# Side-chain swaps in a nanobody against a muconolactone isomerase domain protein

The target is a muconolactone isomerase domain-containing protein from Pseudomonadota.

Target sequence: MEFLVRLEFAFPDEETKNAIVAAERDAGNALQEQGVLLRIWRDPGQPANWTLWKAADATEFHTIFSGLPAFPYFRNVRIHPLASHPIDPGHQV

Starting nanobody, numbered sequentially along the chain: QVQLQESGGGLVQSGGSLRLSCAASRNDFDLNLDGWYRQAPGNQRELVASIFPDGSTFYVDSVKGRFTISRDIAENTVYLQMNSLNPEDTAVYYCKGFRLEGGKSLQYWGKGTQVTVSS

Here is the predicted structure of the unmutated complex.
């Protein structure tokens, strides 16, 4: 399954932000190599991003997502599970 | 040692309601409760509902509209209100939490509470 996520982040101070962002980047890079984090975009002008995830189901997705270093600082999280569409059926096998 | 304790399970007839509770130690304010999972006999543990740090929620399709997750920050407790129960909801229900330790998010699980829905 694929999961489209929009989230915002709010850090309590600059020291925490710098430490967590570095760890989050490392985790994100590893997840991209595993084919779990497919795409990530900045939401322009906001402390927010859009991400596209691949996981077997919502349980696997949430297990990975809730383990992210930045997870305690996520705000306004919106998760959209996505199904295949007849025009593009092959990317969700 | 971290302890999560679920309660509120039991036997209920189809169409009935139950309210599950999961409490962390009152003195463990660093433990953040973030979700409910369930495991039926012969199945893998599956997500039911999650609650994020700002109070926003997510529900799997099979429970959406019937179950409600909520949190009492002062009591360090998370709840699952389960309405319109059917036999397919029969499972052991687990709560989950996390704690930041040394910049890492560590995951913790409750011991589980049995929910049985009779037809």
């Amino acid at each position: 399954m694929e999961f489209l996520v929009r989230l915002e982040f709010a850090f309590p101070d600059e020291e925490t932000k710098n430490a967590i962002v570095a760890a989050e980047r490392d985790a994100g890079n590893a997840l991209q190599e595993q084919g779990v984090l497919l795409r990530i975009w900045r939401d322009p002008g906001q402390p927010a991003n859009w991400t596209l995830w691949k996981a077997a189901d919502a349980t696997e997705f949430h297990t990975i997502f809730s383990g992210l270093p930045a997870f305690p600082y996520f705000r306004n999280v919106r998760i959209h599970p996505l199904a295949s569409h007849p025009i593009d059926p092959g990317h969700q096998v | 040692q971290v302890q999560l304790q679920e309660s509120g399970g039991g036997l209920v007839q189809s169409g009935g309601s139950l309210r599950l509770s999961c409490a962390a130690s009152r003195n463990d304010f660093d433990l953040n409760l973030d979700g409910w999972y369930r495991q039926a006999p012969g199945n893998q543990r599956e997500l039911v509902a999650s609650i994020f740090p700002d109070g926003s929620t997510f529900y799997v399709d099979s429970v959406k509209g019937r179950f409600t997750i909520s949190r009492d920050i002062a009591e360090n407790t998370v709840y699952l209100q389960m309405n319109s129960l059917n036999p397919e909801d029969t499972a052991v229900y687990y709560c989950k939490g996390f704690r930041l330790e040394g910049g890492k998010s560590l995951q913790y699980w409750g011991k589980g509470t049995q929910v049985t829905v009779s037809s």

All structures and binding outcomes here are computed predictions, not measurements.

## Design 1: Pro53Ser

Pro53Ser, in CDR2, is predicted to improve binding and becomes the reference, the design on which further swaps are made and judged. Proline rests against target Phe71 and Pro72. Serine gives up Phe71 but stays against Pro72 and hydrogen-bonds to its backbone. The benefit probably comes from supplying a donor, which proline lacks.

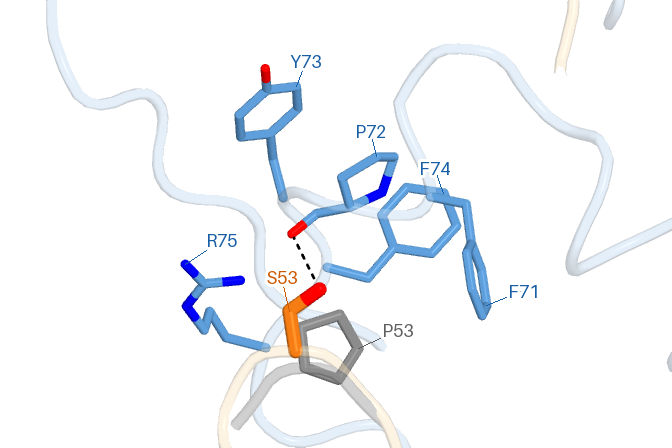
Pro53Ser beside target Phe71 to Arg75, with the old side chain gray, the new one orange and target residues blue. Here and below, any dashes link polar atoms that lie close in one sampled model; the text counts only contacts that most of the models share.

## Design 2: Phe98Thr and Leu100Met

Together, the CDR3 swaps Phe98Thr and Leu100Met give a predicted gain, and both are kept. Binder residue 98 still meets target Phe71 and residue 100 still meets target Pro69, but each lets go of Pro72. These contacts do not explain the gain, and neither swap can be credited alone.

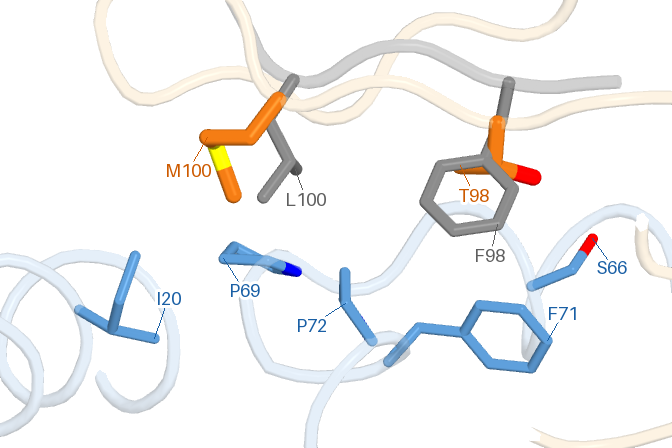
Phe98Thr and Leu100Met with target Pro69, Phe71 and Pro72.

## Design 3: Met100Ile

With Met100Ile, predicted binding is stronger, making this the reference. Methionine lies against target Pro69, whereas isoleucine spans Pro69 and Pro72. A compact, branched hydrocarbon may fit these nonpolar rings better than a flexible chain. Elsewhere, binder Asn32 reaches target Pro72, and binder Asp34 gains a hydrogen bond to target His62.

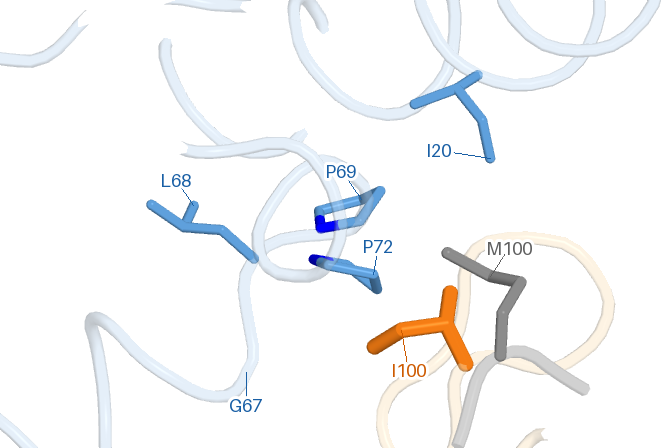
Met100Ile near target Gly67, Pro69 and Pro72.

## Design 4: Asn32Trp and Ser53Tyr

Asn32Trp in CDR1, paired with Ser53Tyr, is predicted to be very harmful, so the reference stands. Both aromatic rings merely graze target Pro72, where asparagine had packed and serine had bonded to the backbone. Binder Asp34 also loses target His62. The large rings may be hard to accommodate here.

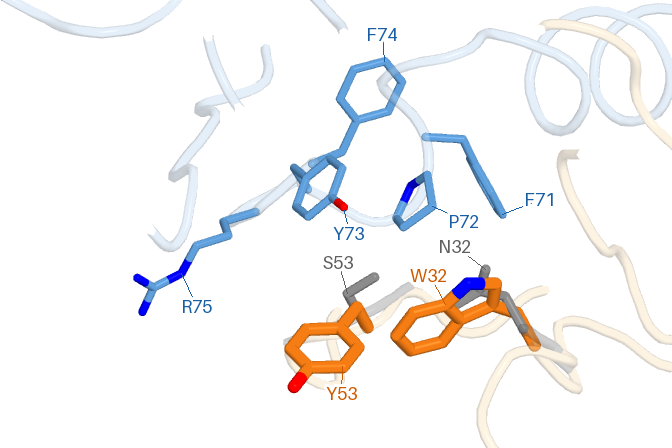
Asn32Trp and Ser53Tyr around target Phe71, Pro72 and Phe74.

## Design 5: Ser56Met, Lys96Leu and Gly103Val

Ser56Met in CDR2, with Lys96Leu and Gly103Val in CDR3, brings a predicted loss, and none is kept. Methionine meets target Asn76 and Arg78, and valine meets target Ala19 and Ala23. However, serine's hydrogen bond to the target Val77 backbone disappears, as do lysine's to target Ser66 and binder Asp34's to target His62. The added packing, even with new bonds elsewhere, apparently fails to compensate.

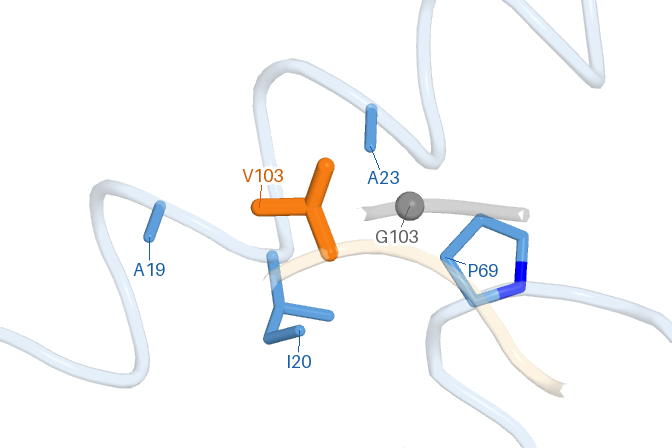
Gly103Val facing target Ala19, Ile20 and Ala23.

## Design 6: Asn32Ser and Phe58Leu

Predicted binding is far weaker with Asn32Ser and Phe58Leu, and the pair is dropped. In the reference, binder Asn32 touches target Pro72, and Phe58 in CDR2 covers target Ile79 and Pro81. The variant cannot be placed reliably on the target, so lost packing is only a possible cause.

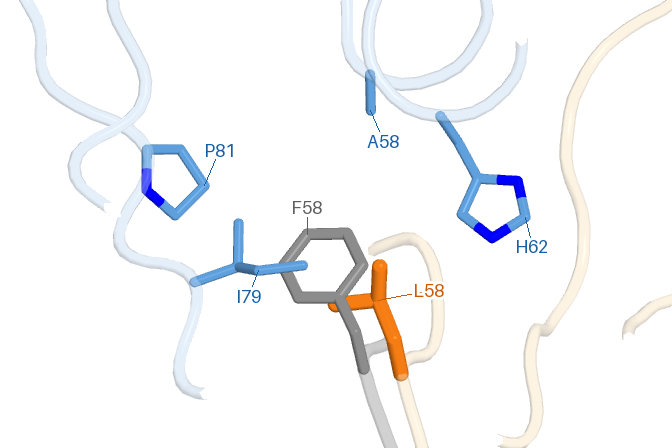
Phe58Leu with target Ala58, Ile79 and Pro81.

## Design 7: Ser53Thr, Lys96Arg and Ser105Pro

Combining Ser53Thr, Lys96Arg and Ser105Pro is predicted to impair binding, leaving the reference unchanged. Arginine preserves the bond to target Ser66, and proline the contact with target Gly67, but threonine trades the bond to target Pro72 for packing against Arg75. The nanobody shifts, and its Asp34 loses target His62 and Phe71. Retaining local contacts may count for little when the whole pose moves.

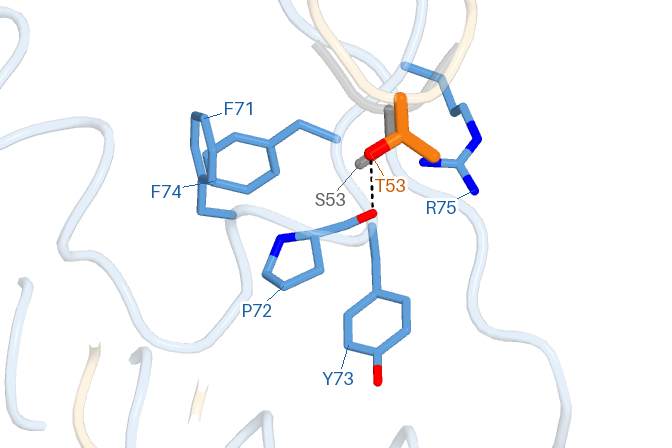
Ser53Thr near target Pro72, Phe74 and Arg75.

## Design 8: Asp34Leu and Gln107His

Asp34Leu in CDR1 and Gln107His in CDR3 are jointly predicted to be harmful and are set aside. Aspartate bonds to target His62 and touches Phe71, while glutamine bonds to the target Thr63 backbone. Neither replacement holds a lasting contact, and binder Lys96 loses target Ser66. Leucine's side chain cannot hydrogen-bond, a plausible part of the cost.

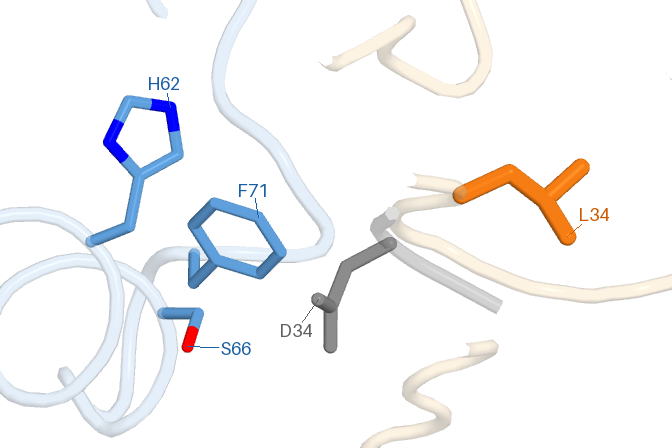
Asp34Leu among target His62, Ser66 and Phe71.

## Design 9: Ser105Gly and Gln107His

Ser105Gly with Gln107His is predicted to be helpful, and both enter the reference. Where serine simply touches target Gly67, glycine forms a backbone-to-backbone hydrogen bond, perhaps because it lets CDR3 bend closer. Histidine keeps glutamine's bond to target Thr63 and also packs against it. Binder Asp34 adds a backbone hydrogen bond to target His62 and contact with Ser66. The same histidine appears in design 8, so that loss probably reflects Asp34Leu or the pairing.

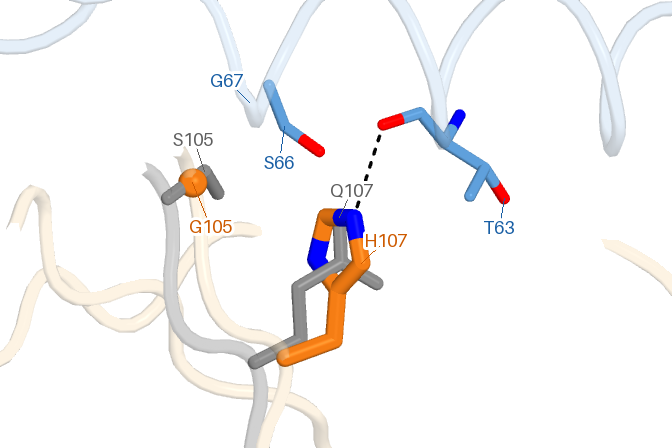
Ser105Gly and Gln107His along target Thr63, Ser66 and Gly67.

## Design 10: Ser50Lys and Gly105His

A large predicted loss follows Ser50Lys and Gly105His, and neither is retained. In the reference, Ser50 of CDR2 bonds to target His62, and binder Gly105 to target Gly67. Larger side chains could crowd both sites, but the variant has no dependable modelled pose to confirm this.

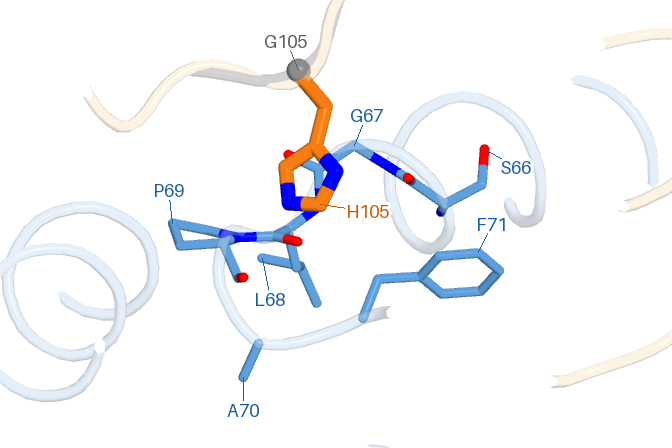
Gly105His, with the variant laid onto the reference pose, near target Ser66 to Phe71.

## Design 11: Ser56Asn and Gly105Pro

Ser56Asn and Gly105Pro are predicted to impair binding severely, and the reference holds. Asparagine maintains the bond to the target Val77 backbone. Proline, rigid and without an amide hydrogen, touches target Gly67 but loses the backbone bond. Binder Asp34 also parts from target His62 and Ser66. Proline is the likelier cause, though it is not tested alone.

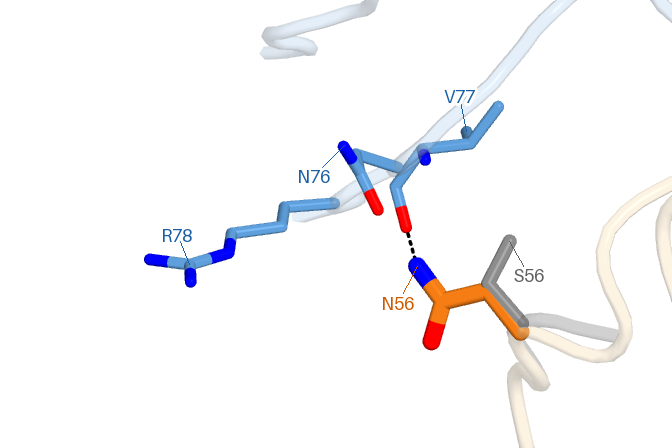
Ser56Asn beside target Asn76, Val77 and Arg78.

## Design 12: Gly102Asn

Gly102Asn, in CDR3, is predicted to be harmless, with no clear gain, so the reference stays. Neither residue engages the target steadily, which probably explains the tolerance.

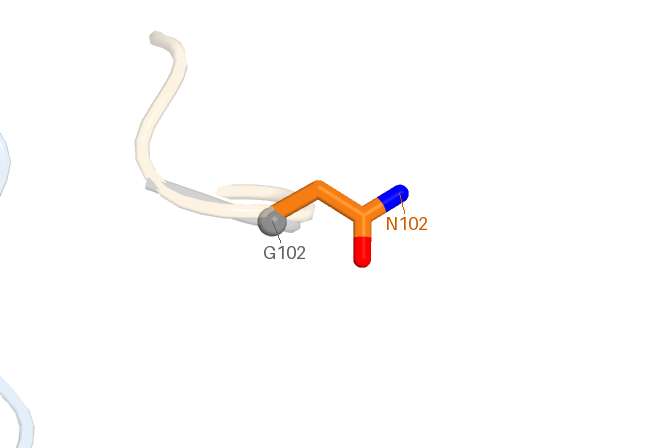
Gly102Asn, with no target residue close enough to be drawn.

## Design 13: Phe58Asn, Ile100Leu and Gly105Ser

Phe58Asn, Ile100Leu and Gly105Ser make predicted binding much weaker and are discarded. Asparagine retains target Ile79 but loses Pro81, and leucine retains target Pro69 but loses Gly67 and Pro72. Serine forfeits the backbone bond to target Gly67. Each swap thins the interface, so the cost may be shared.

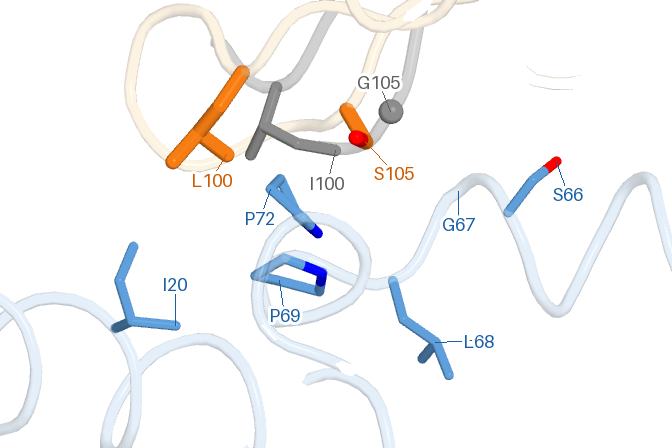
Ile100Leu and Gly105Ser near target Gly67, Pro69 and Pro72.

## Design 14: Asn32Arg

Asn32Arg alone is a predicted loss and is not adopted. Arginine touches target Pro72 as asparagine does, yet nearby binder Asp34 loses its bonds to target His62 and its contact with Ser66. The long, positive side chain may disturb the aspartate, and a new bond from binder Tyr37 to target His62 seems a poor substitute.

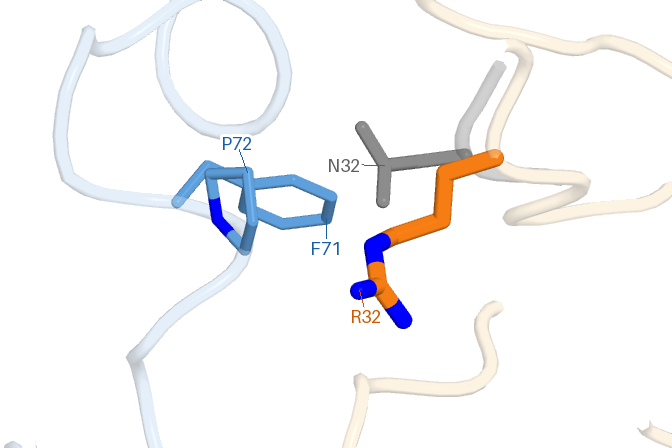
Asn32Arg beside target Phe71 and Pro72.

## Design 15: Ser56Asp, Gly103Ser and Gly105Asn

Together, Ser56Asp, Gly103Ser and Gly105Asn are predicted to be very harmful, and the reference remains. Aspartate loses the bond to the target Val77 backbone, while binder residue 103 still only brushes the target. Asparagine bonds to the backbone of target Ser66 and Leu68, but the Gly67 bond is gone, as is binder Asp34's hold on target His62. The new bonds appear not to repay those displaced.

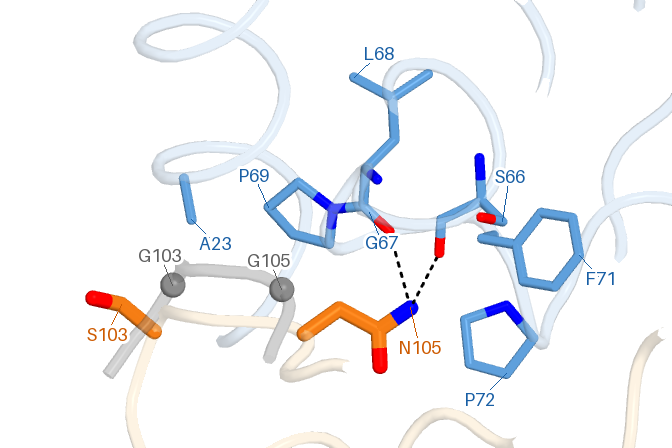
Gly103Ser and Gly105Asn with target Ala23 and Ser66 to Pro69.

## Design 16: Asp54Ser and Phe58Leu

The CDR2 pair Asp54Ser and Phe58Leu gives a large predicted loss and is left behind. In the reference, aspartate bonds to the target Asn76 backbone and lies against the oppositely charged Arg75. No reliable pose emerges to explain the loss. Design 6 shares Phe58Leu and fares similarly, which casts suspicion on that swap without isolating it.

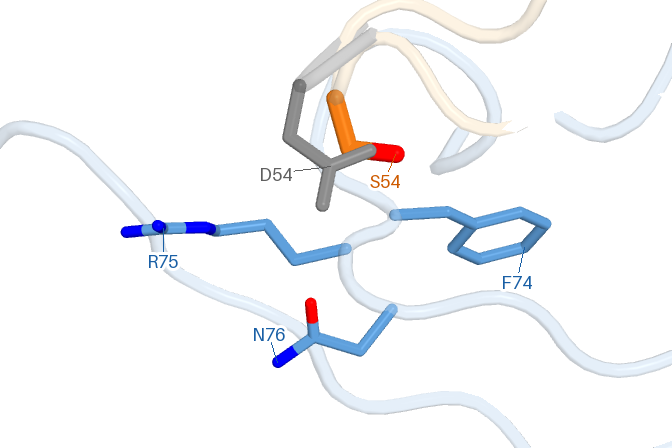
Asp54Ser with target Phe74, Arg75 and Asn76.

## Design 17: Asn32Leu, Leu33Ile and Gly102Asn

Asn32Leu, Leu33Ile and Gly102Asn are predicted to improve binding, and all are kept. Binder residue 32 moves from target Pro72 to Phe71, a natural partner for leucine. Binder residues 33 and 102 make no lasting target contact before or after. Among other adjustments, binder Ser56 gains target Asn76 and binder Phe58 gains target Ala58. Gly102Asn is neutral alone, suggesting that one or both CDR1 swaps contribute.

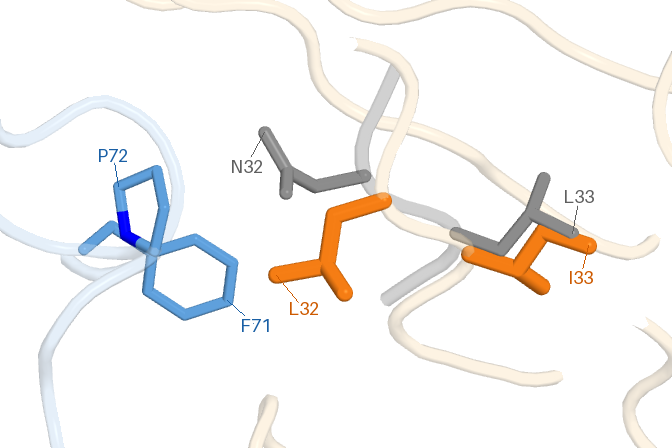
Asn32Leu and Leu33Ile with target Phe71 and Pro72.

## The best design

Design 17 is the best overall, with far stronger predicted binding than the start and a confidently modelled interface. It carries Asn32Leu, Leu33Ile, Pro53Ser, Phe98Thr, Leu100Ile, Gly102Asn, Ser105Gly and Gln107His.

Final sequence: QVQLQESGGGLVQSGGSLRLSCAASRNDFDLLIDGWYRQAPGNQRELVASIFSDGSTFYVDSVKGRFTISRDIAENTVYLQMNSLNPEDTAVYYCKGTRIENGKGLHYWGKGTQVTVSS

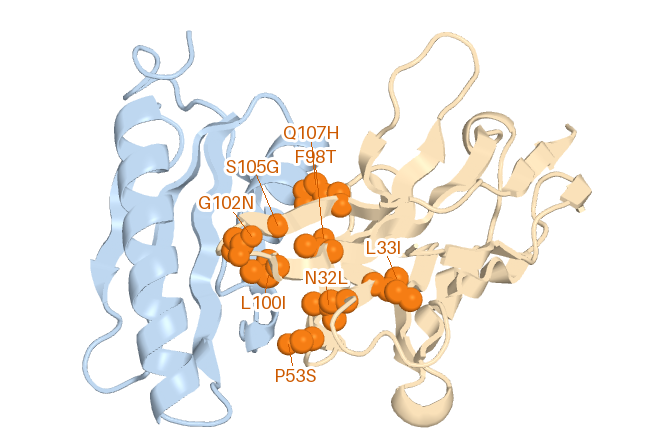
The final complex, with the target pale blue, the binder pale orange and side chains that differ from the start as orange spheres.

## What this target wants from a binder

The predictions favor nonpolar side chains over the target's hydrophobic patches. Binder Ile100 bridges target Pro69 and Pro72, binder Leu32 meets target Phe71, and the aromatic binder Phe58 covers target Ile79 and Pro81. Binder Tyr37, Leu47 and Phe52 supply further packing but are never varied.

They also favor compact residues that hydrogen-bond to the target's backbone: binder Ser53, Asp54, Ser56 and Gly105. On the target helix, binder Asp34 and Ser50 bond to His62, binder Lys96 to Ser66, and binder His107 to the Thr63 backbone. Every design seen to lose the bond from binder Asp34 to target His62 has weaker predicted binding.

The predictions disfavor arginine at binder position 32. With less certainty, since the evidence comes from combined swaps, they also disfavor bulk at binder positions 50 and 53, any side chain at 105, leucine at 34 or 96, and removal of the aromatic ring at 58.